Fitting a nanobody to the helices of a calcium binding protein

How do you grip a surface that is oily in the middle and charged around the edges? This site on S100 calcium binding protein beta, from a fish of the order Cyprinodontiformes, sets leucines, valines and phenylalanines beside glutamates, histidines and a lysine. A binder has to cover the first group while living with the second.

The structures and binding effects here are a model's educated guesses, and none has been measured.

The target: MSELENAMATIIAVFQKYSEREGDKHKLKKSELKDLLHDELPDLMAHVKDQSTLDSLMESLDADGDSECNFQEFMTFVSVVTACCHEFFEHEDE

The starting nanobody: QVQLQESGGGLVQAGGSLRLSCAASGSNELILRAGWYRQAPGKQREFVAISFLDMTRSAGSVKGRFTISRDNAKNTVYLQMNSLEPEDTAVYYCNVYMLTGEYWGQGTQVTVSA

Here is the predicted structure of the unmutated complex.
């Protein structure tokens, strides 16, 4: 598999690692999502320093209001955050 | 239906200060990335400042004079502009990125007189 195909497979595997713990094995409940964010995205989460920002992030990931995060919502998050990182670091030399 | 409303522009003497505001309405979503850009007549739009979560960057031409900040509880982004110079005269645009997409303001005029 190519590097990009491996990256996509890794994203899927990370989601499943947490979603399969309890309840609906195809969705992340809030505790599983919080664990995923802290364990798999520690550098990003280091920049989420207050509870208000964390609460807003968690609420944004629950687009349909069911208190769980499905794979499509998770993929949207990965995509948008990656784009935000890309743009932010393009300005580093200015 | 996210809408951005910029305010705080106007006419100011060189050496003065202004604070621009950009309020997002129509959503409670977290602003992941926010930015300010400016365009002077006859010039291309240029980067002024950007924030991503708690990290910030600014253009070299405004470093130390302009500070981007935000209040996530109010869904509002700010640009504090100090030690203004005539070359800072431009239309200033707010830009935000949320999970639902990227949004731009309509711009606010800043004019710095000698």
């Amino acid at each position: 598999m190519s590097e990009l195909e491996n990256a996509m497979a890794t994203i899927i595997a990370v989601f499943q690692k947490y979603s399969e713990r309890e309840g609906d094995k195809h969705k992340l409940k809030k505790s599983e999502l919080k664990d995923l964010l802290h364990d798999e995205l520690p550098d990003l989460m280091a920049h989420v320093k207050d509870q208000s920002t964390l609460d807003s992030l968690m609420e944004s990931l629950d687009a349909d209001g069911d208190s769980e995060c499905n794979f499509q919502e998770f993929m949207t998050f990965v995509s948008v955050v990656t784009a935000c990182c890309h743009e932010f670091f393009e300005h580093e030399d200015e | 239906q996210v809408q951005l409303q910029e305010s705080g522009g106007g006419l100011v003497q060189a050496g003065g200060s202004l604070r621009l505001s950009c309020a997002a309405s129509g959503s409670n979503e977290l602003i992941l990335r926010a930015g300010w850009y400016r365009q002077a007549p006859g010039k291309q739009r240029e980067f002024v400042a950007i924030s991503f979560l708690d990290m910030t960057r600014s253009a070299g031409s405004v470093k130390g004079r302009f500070t981007i900040s935000r209040d996530n509880a109010k869904n509002t982004v700010y640009l504090q502009m100090n030690s203004l110079e005539p070359e800072d005269t431009a239309v200033y645009y707010c830009n935000v990125y949320m999970l639902t997409g990227e949004y731009w303001g309509q711009g606010t005029q800043v004019t710095v007189s000698a």

Numbering runs sequentially along each chain, without an antibody scheme. Each step mutates the reference, meaning the best nanobody so far. Mutated positions belong to the nanobody, and the residues they touch belong to the target.

We begin in CDR2 with I50N and D54G. Ile50 lies against the target's Glu87, Phe88 and His91, while Asp54 hydrogen bonds to His47 and forms a salt bridge with Lys49. The result is a worse predicted binder, so the reference stays. Asn50 keeps only Phe88, adding a hydrogen bond to its backbone, and Gly54 holds His47 through its own backbone. Lost packing and the lost salt bridge could both contribute.

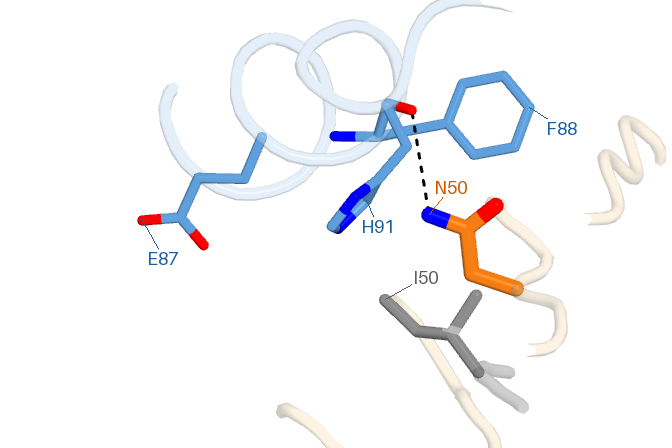
I50N near target Glu87, Phe88 and His91, with the old side chain gray, the new one orange and the target blue. These views use one predicted model apiece and draw its polar contacts as dashes; the text follows the consensus of the predictions, so the two can differ.

S51A changes a serine that only grazes the target's Phe88. It seems inconsequential for predicted binding and is set aside. Alanine is just as peripheral, so the hydroxyl probably does little.

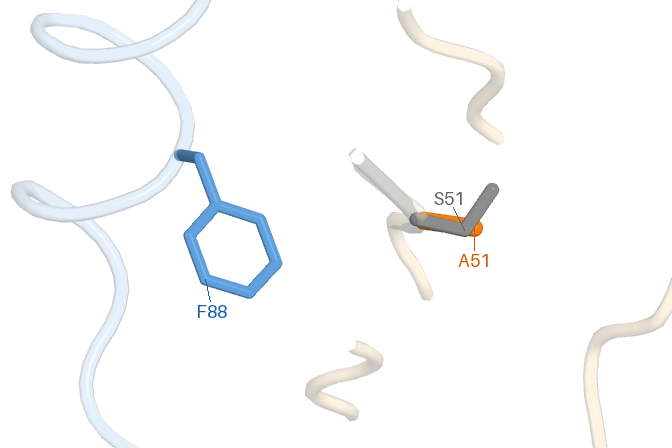
S51A beside target Phe88.

Next come I50L and L99R. Ile50 covers the patch around target Phe88, and Leu99 in CDR3 rests on Ser60, Phe77 and Val80. The variant is predicted to stick far worse than the reference, and the model cannot place it reliably. A charge pushed against Phe77 and Val80 is a plausible cause, though the reshaped side chain at 50 may share the blame.

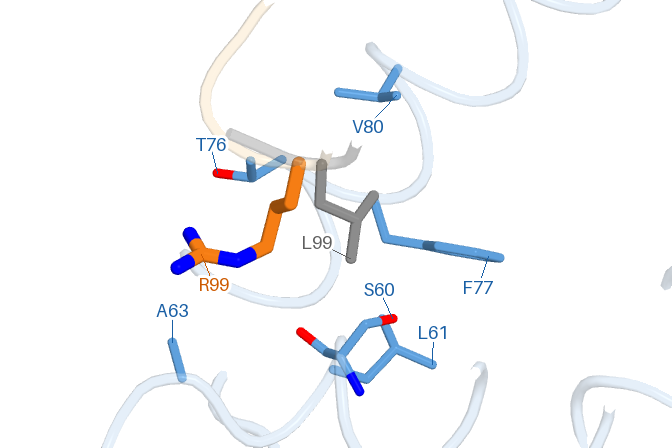
L99R among target Ser60, Leu61, Phe77 and Val80.

R33T shortens a CDR1 arginine that leans on the target's Cys84 and Glu87. Predicted binding increases, and this becomes the reference. Thr33 touches only Cys84, which the nanobody's Leu32 now reaches too. A smaller side chain may let the loop settle closer to the helix.

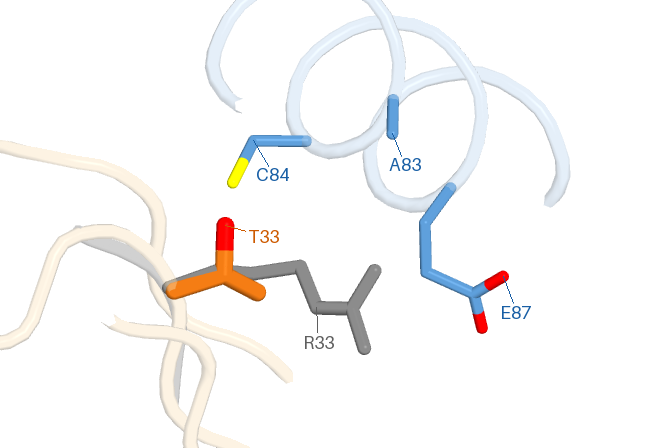
R33T beside target Ala83, Cys84 and Glu87.

L30Y and L53D replace two leucines. Leu30 sits on the target's Thr53, Ser56 and Leu57, with a backbone hydrogen bond to Ser60, and Leu53 meets Leu44 and His47. Together they give a far worse predicted binder and are dropped. Tyr30 loses both serines, while Asp53 hydrogen bonds to His47 but leaves Leu44. A carboxylate is probably a poor substitute beside that leucine, and tyrosine may fit badly too.

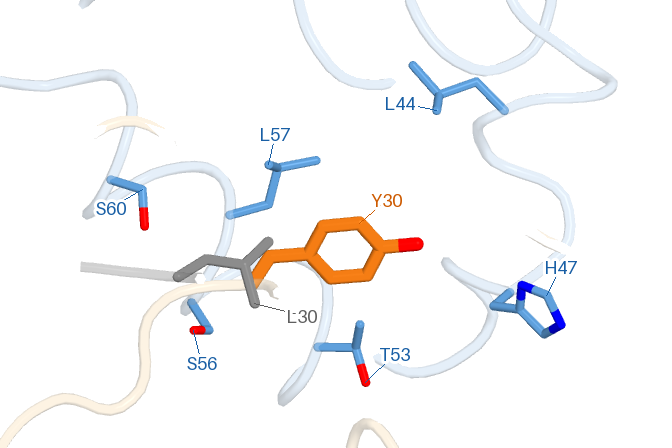
L30Y near target Thr53, Ser56, Leu57 and Ser60.

L30W and L99Y put rings where Leu30 covers the stretch around target Leu57 and Leu99 touches Ser60, Leu61, Phe77 and Val80. In the reference, the pair seems unfavorable to modelled binding and is not kept. Trp30 preserves the leucine's contacts, but Tyr99 loses Val80. That points tentatively to a shape mismatch at 99.

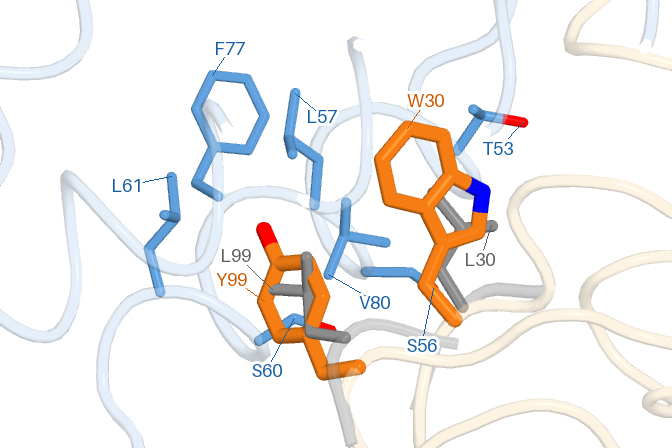
L99Y and L30W with target Thr53, Ser56, Leu57, Ser60, Leu61, Phe77 and Val80.

L30M changes the same leucine, alongside T56W at a threonine on the fringe of target Phe88. This variant is expected to stick about as well as the reference, which stands. Met30 keeps Ser56 and Leu57, and Trp56 remains marginal. Several contacts disappear, including the salt bridge from nanobody Arg57 to target Glu92, so they may be dispensable.

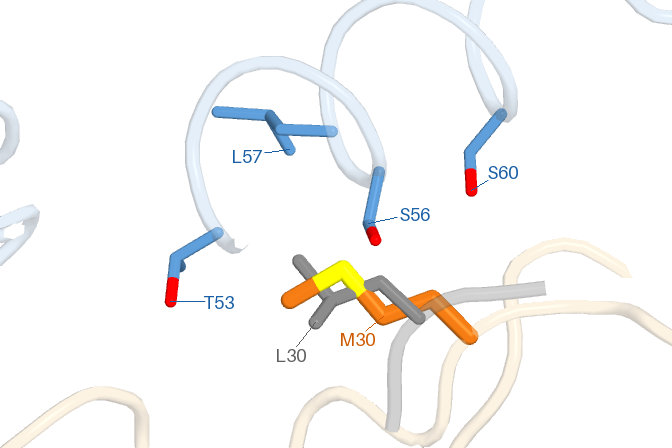
L30M against target Thr53, Ser56, Leu57 and Ser60.

E29D and S58A alter a glutamate that brushes target Ser60 and a serine with no lasting partner. The computed change in binding is essentially none, and neither is retained. Asp29 settles against Ser60 and Ala58 skims Glu94, apparently too little to matter.

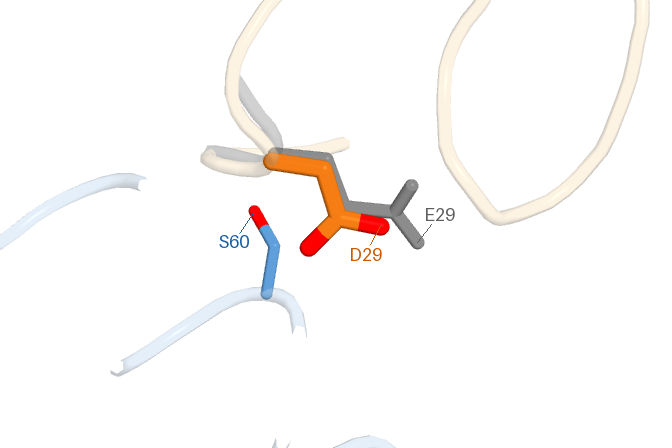
E29D beside target Ser60.

T33R restores the arginine over target Cys84, while M55L replaces a methionine touching His47 and Phe88. The outcome is a worse predicted binder, so Thr33 and Met55 stay. Leu55 keeps both partners. Arg33 forms a salt bridge with Glu87, but nanobody Leu32 loses Cys84, consistent with arginine crowding the loop.

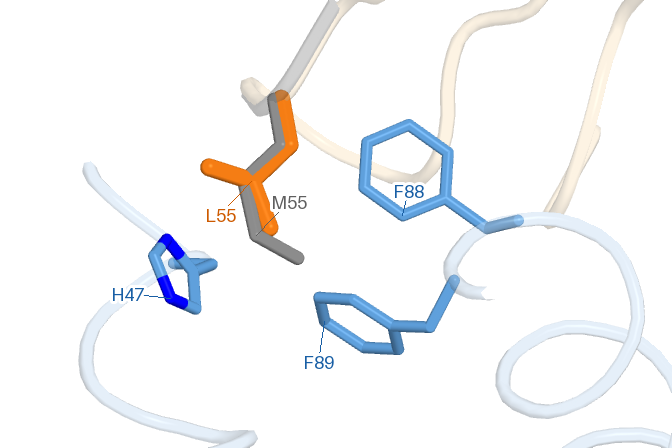
M55L near target His47, Phe88 and Phe89.

S51F enlarges the serine at the edge of target Phe88, and F52M replaces a ring lying on Leu44, Cys84, Cys85 and Phe88. The pair seems to make little difference to predicted binding and is passed over. Phe51 stays peripheral, while Met52 keeps every partner but Leu44. A long nonpolar chain can apparently stand in for the ring.

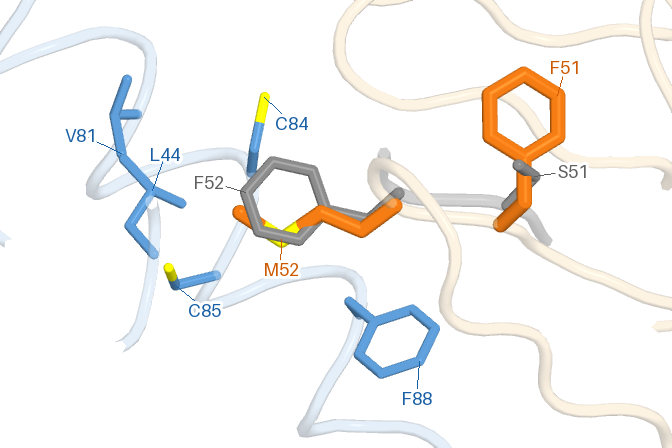
F52M and S51F with target Leu44, Val81, Cys84, Cys85 and Phe88.

L32Q and F52V change two residues that both touch target Cys84, with Phe52 also spanning Leu44, Cys85 and Phe88. Their binder is predicted to stick far worse than the reference, and no trustworthy pose emerges. Glutamine brings polarity to an oily patch and valine may be too short to cover it, but their effects cannot be separated.

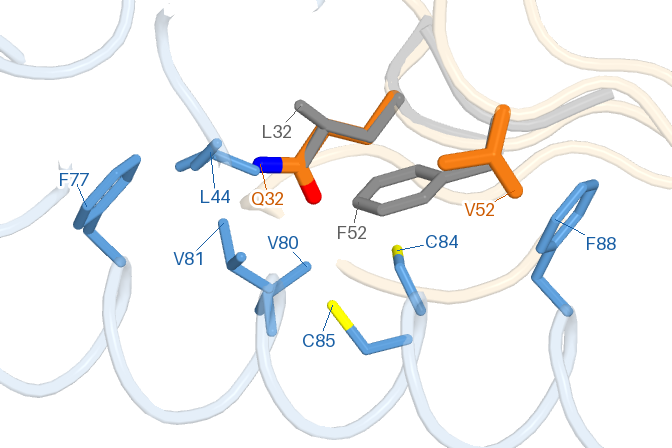
F52V and L32Q, laid onto the earlier design's pose, near target Val80, Val81, Cys84, Cys85 and Phe88.

E29H and Y97R replace the glutamate skimming target Ser60 and a CDR3 tyrosine resting on Cys84. Computed binding rises, and both enter the reference. His29 lies against Ser60, while Arg97 runs across Val80 and Cys84 to form a salt bridge with Glu87. Arginine's hydrocarbon stem and charged tip appear well matched to that path, though removing a negative charge at 29 may also help on this acidic target.

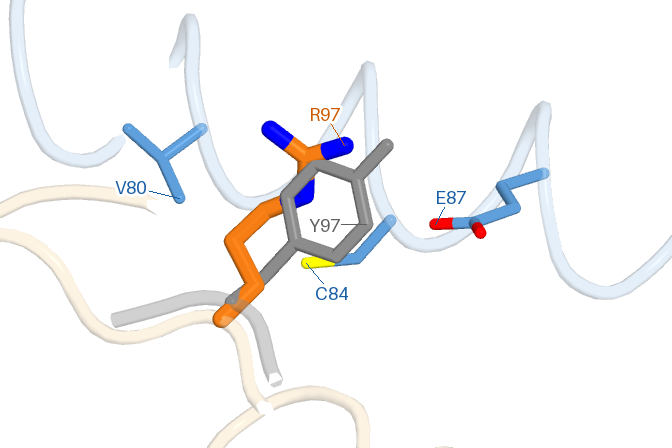
Y97R with target Val80, Cys84 and Glu87.

H29L removes the histidine on target Ser60, and T33R again lengthens the residue over Cys84. This makes a worse predicted binder, and the reference holds. Leu29 finds no stable partner, and nanobody Leu30 loses its hydrogen bond to Ser60. Once more Arg33 pairs with Glu87 while Leu32 comes off Cys84, suggesting that this salt bridge costs packing.

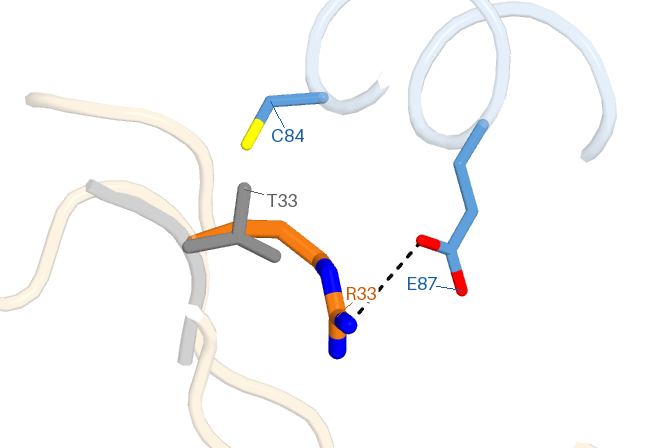
T33R beside target Cys84 and Glu87.

A34M and M98L involve an alanine with no regular target contact and a methionine that only just reaches Val80. They seem favorable to predicted binding, and both are carried forward. Neither new side chain gains a partner, so their own contacts don't explain it. They may reposition CDR1: His29 now reaches target Glu59, Leu30 makes a backbone hydrogen bond with Ser56, and Leu32 meets Val80.

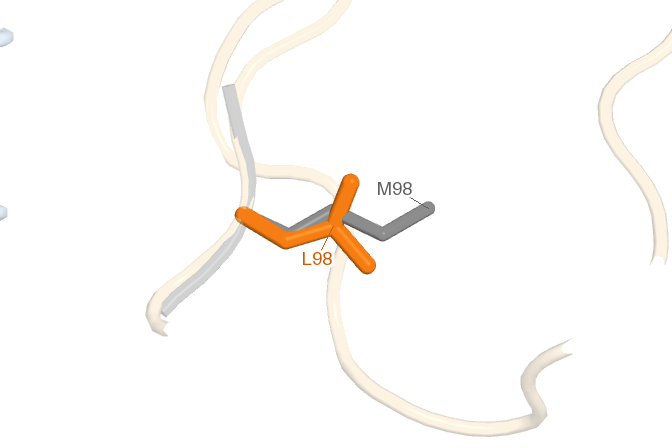
M98L, with no target residue close enough to be drawn.

R97S and L98I change the arginine spanning target Val80, Cys84 and Glu87, and its neighbor at the margin of Val80. The variant is expected to stick far worse than the reference and is discarded. Ile98 remains marginal, while Ser97 hardly reaches Cys84. Losing both the packing and the salt bridge at 97 is the likeliest cause.

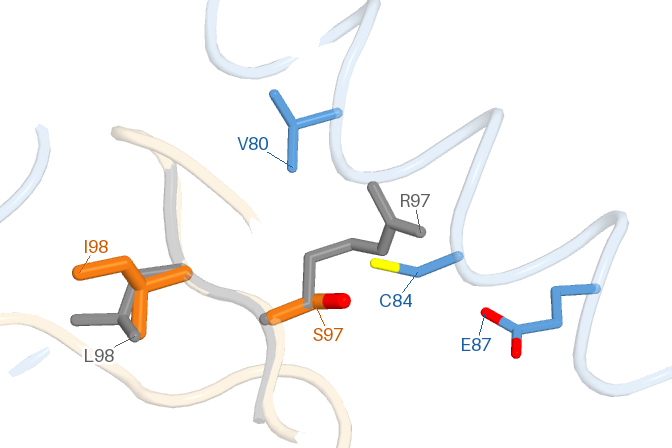
R97S and L98I near target Val80, Cys84 and Glu87.

H29Y and L99N replace the histidine on target Glu59 and Ser60 and the leucine on Ser60, Phe77 and Val80. Predicted binding falls steeply, leaving the reference in place. Tyr29 keeps only Ser60, and Asn99 merely brushes Thr76 and Val80. As with arginine and tyrosine at 99, the inference is that this patch prefers a compact, nonpolar side chain.

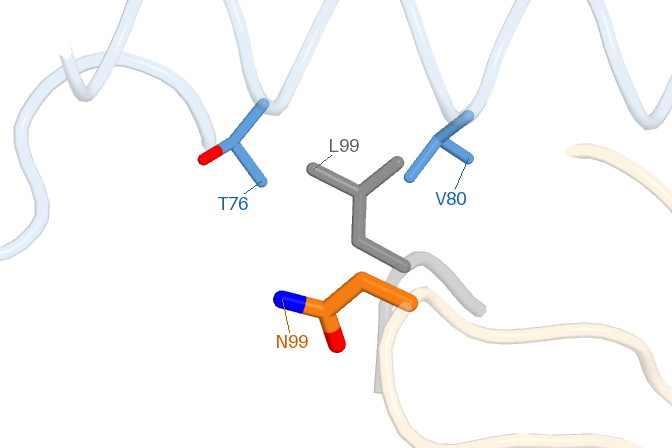
L99N near target Thr76 and Val80, with the old binder laid onto the new pose.

L53T alters the leucine against target Leu44 and His47. It yields a worse predicted binder and is not adopted. Thr53 keeps His47 but trades Leu44 for Asp43, and nanobody His29 loses Glu59 and Ser60. Like aspartate earlier, threonine probably lacks the nonpolar reach to cover Leu44.

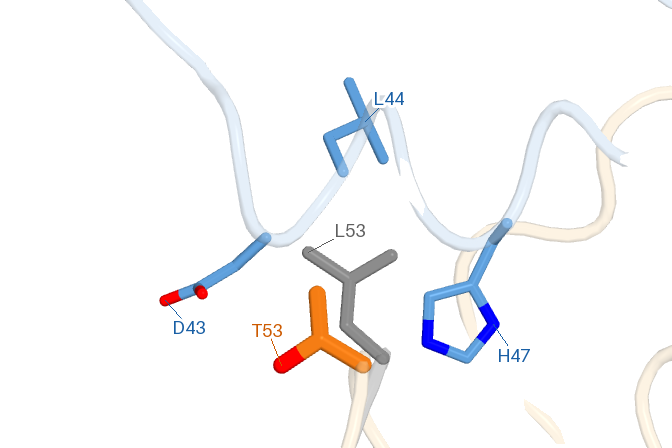
L53T with target Asp43, Leu44 and His47, with the old binder laid onto the new pose.

The best design overall carries E29H, R33T, A34M, Y97R and M98L. It is predicted to bind far better than the starting nanobody, with a confidently modelled interface.

Its sequence: QVQLQESGGGLVQAGGSLRLSCAASGSNHLILTMGWYRQAPGKQREFVAISFLDMTRSAGSVKGRFTISRDNAKNTVYLQMNSLEPEDTAVYYCNVRLLTGEYWGQGTQVTVSA

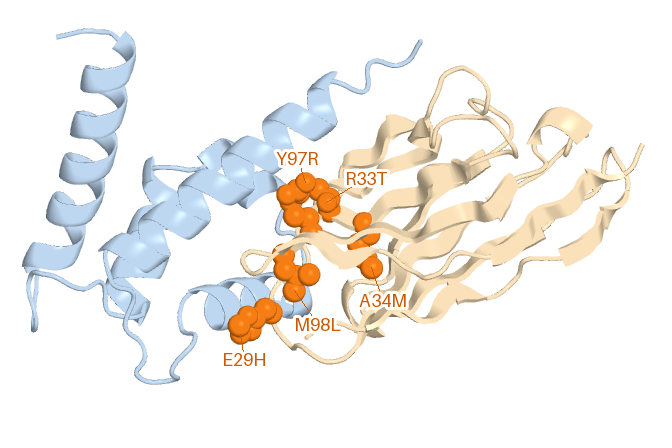
The final complex, with the target pale blue, the nanobody pale orange and the side chains that differ from the start as orange spheres.

The predictions favor broad nonpolar coverage of this target's helices. That means leucine at nanobody position 53 for target Leu44, at 99 for Phe77 and Val80, and at 32 for Val80, Val81 and Cys84. Position 30 suits leucine or methionine against Leu57, and 52 suits phenylalanine or methionine over Cys84, Cys85 and Phe88, with Ile50 alongside. Position 33 does better with a small threonine than with arginine.

Charges are favored where they reach a partner without disturbing that coverage: nanobody Arg97 to target Glu87, and probably Asp54 to Lys49. His29, Met34 and Leu98 belong to favorable pairs, though their individual contributions are unresolved, and positions 51, 56 and 58 look tolerant. Mostly on the evidence of paired mutations, the models argue against polar replacements at 32, 50, 53 and 99, a ring at 99, short side chains at 52 and 97, and a salt bridge gained at the expense of close packing.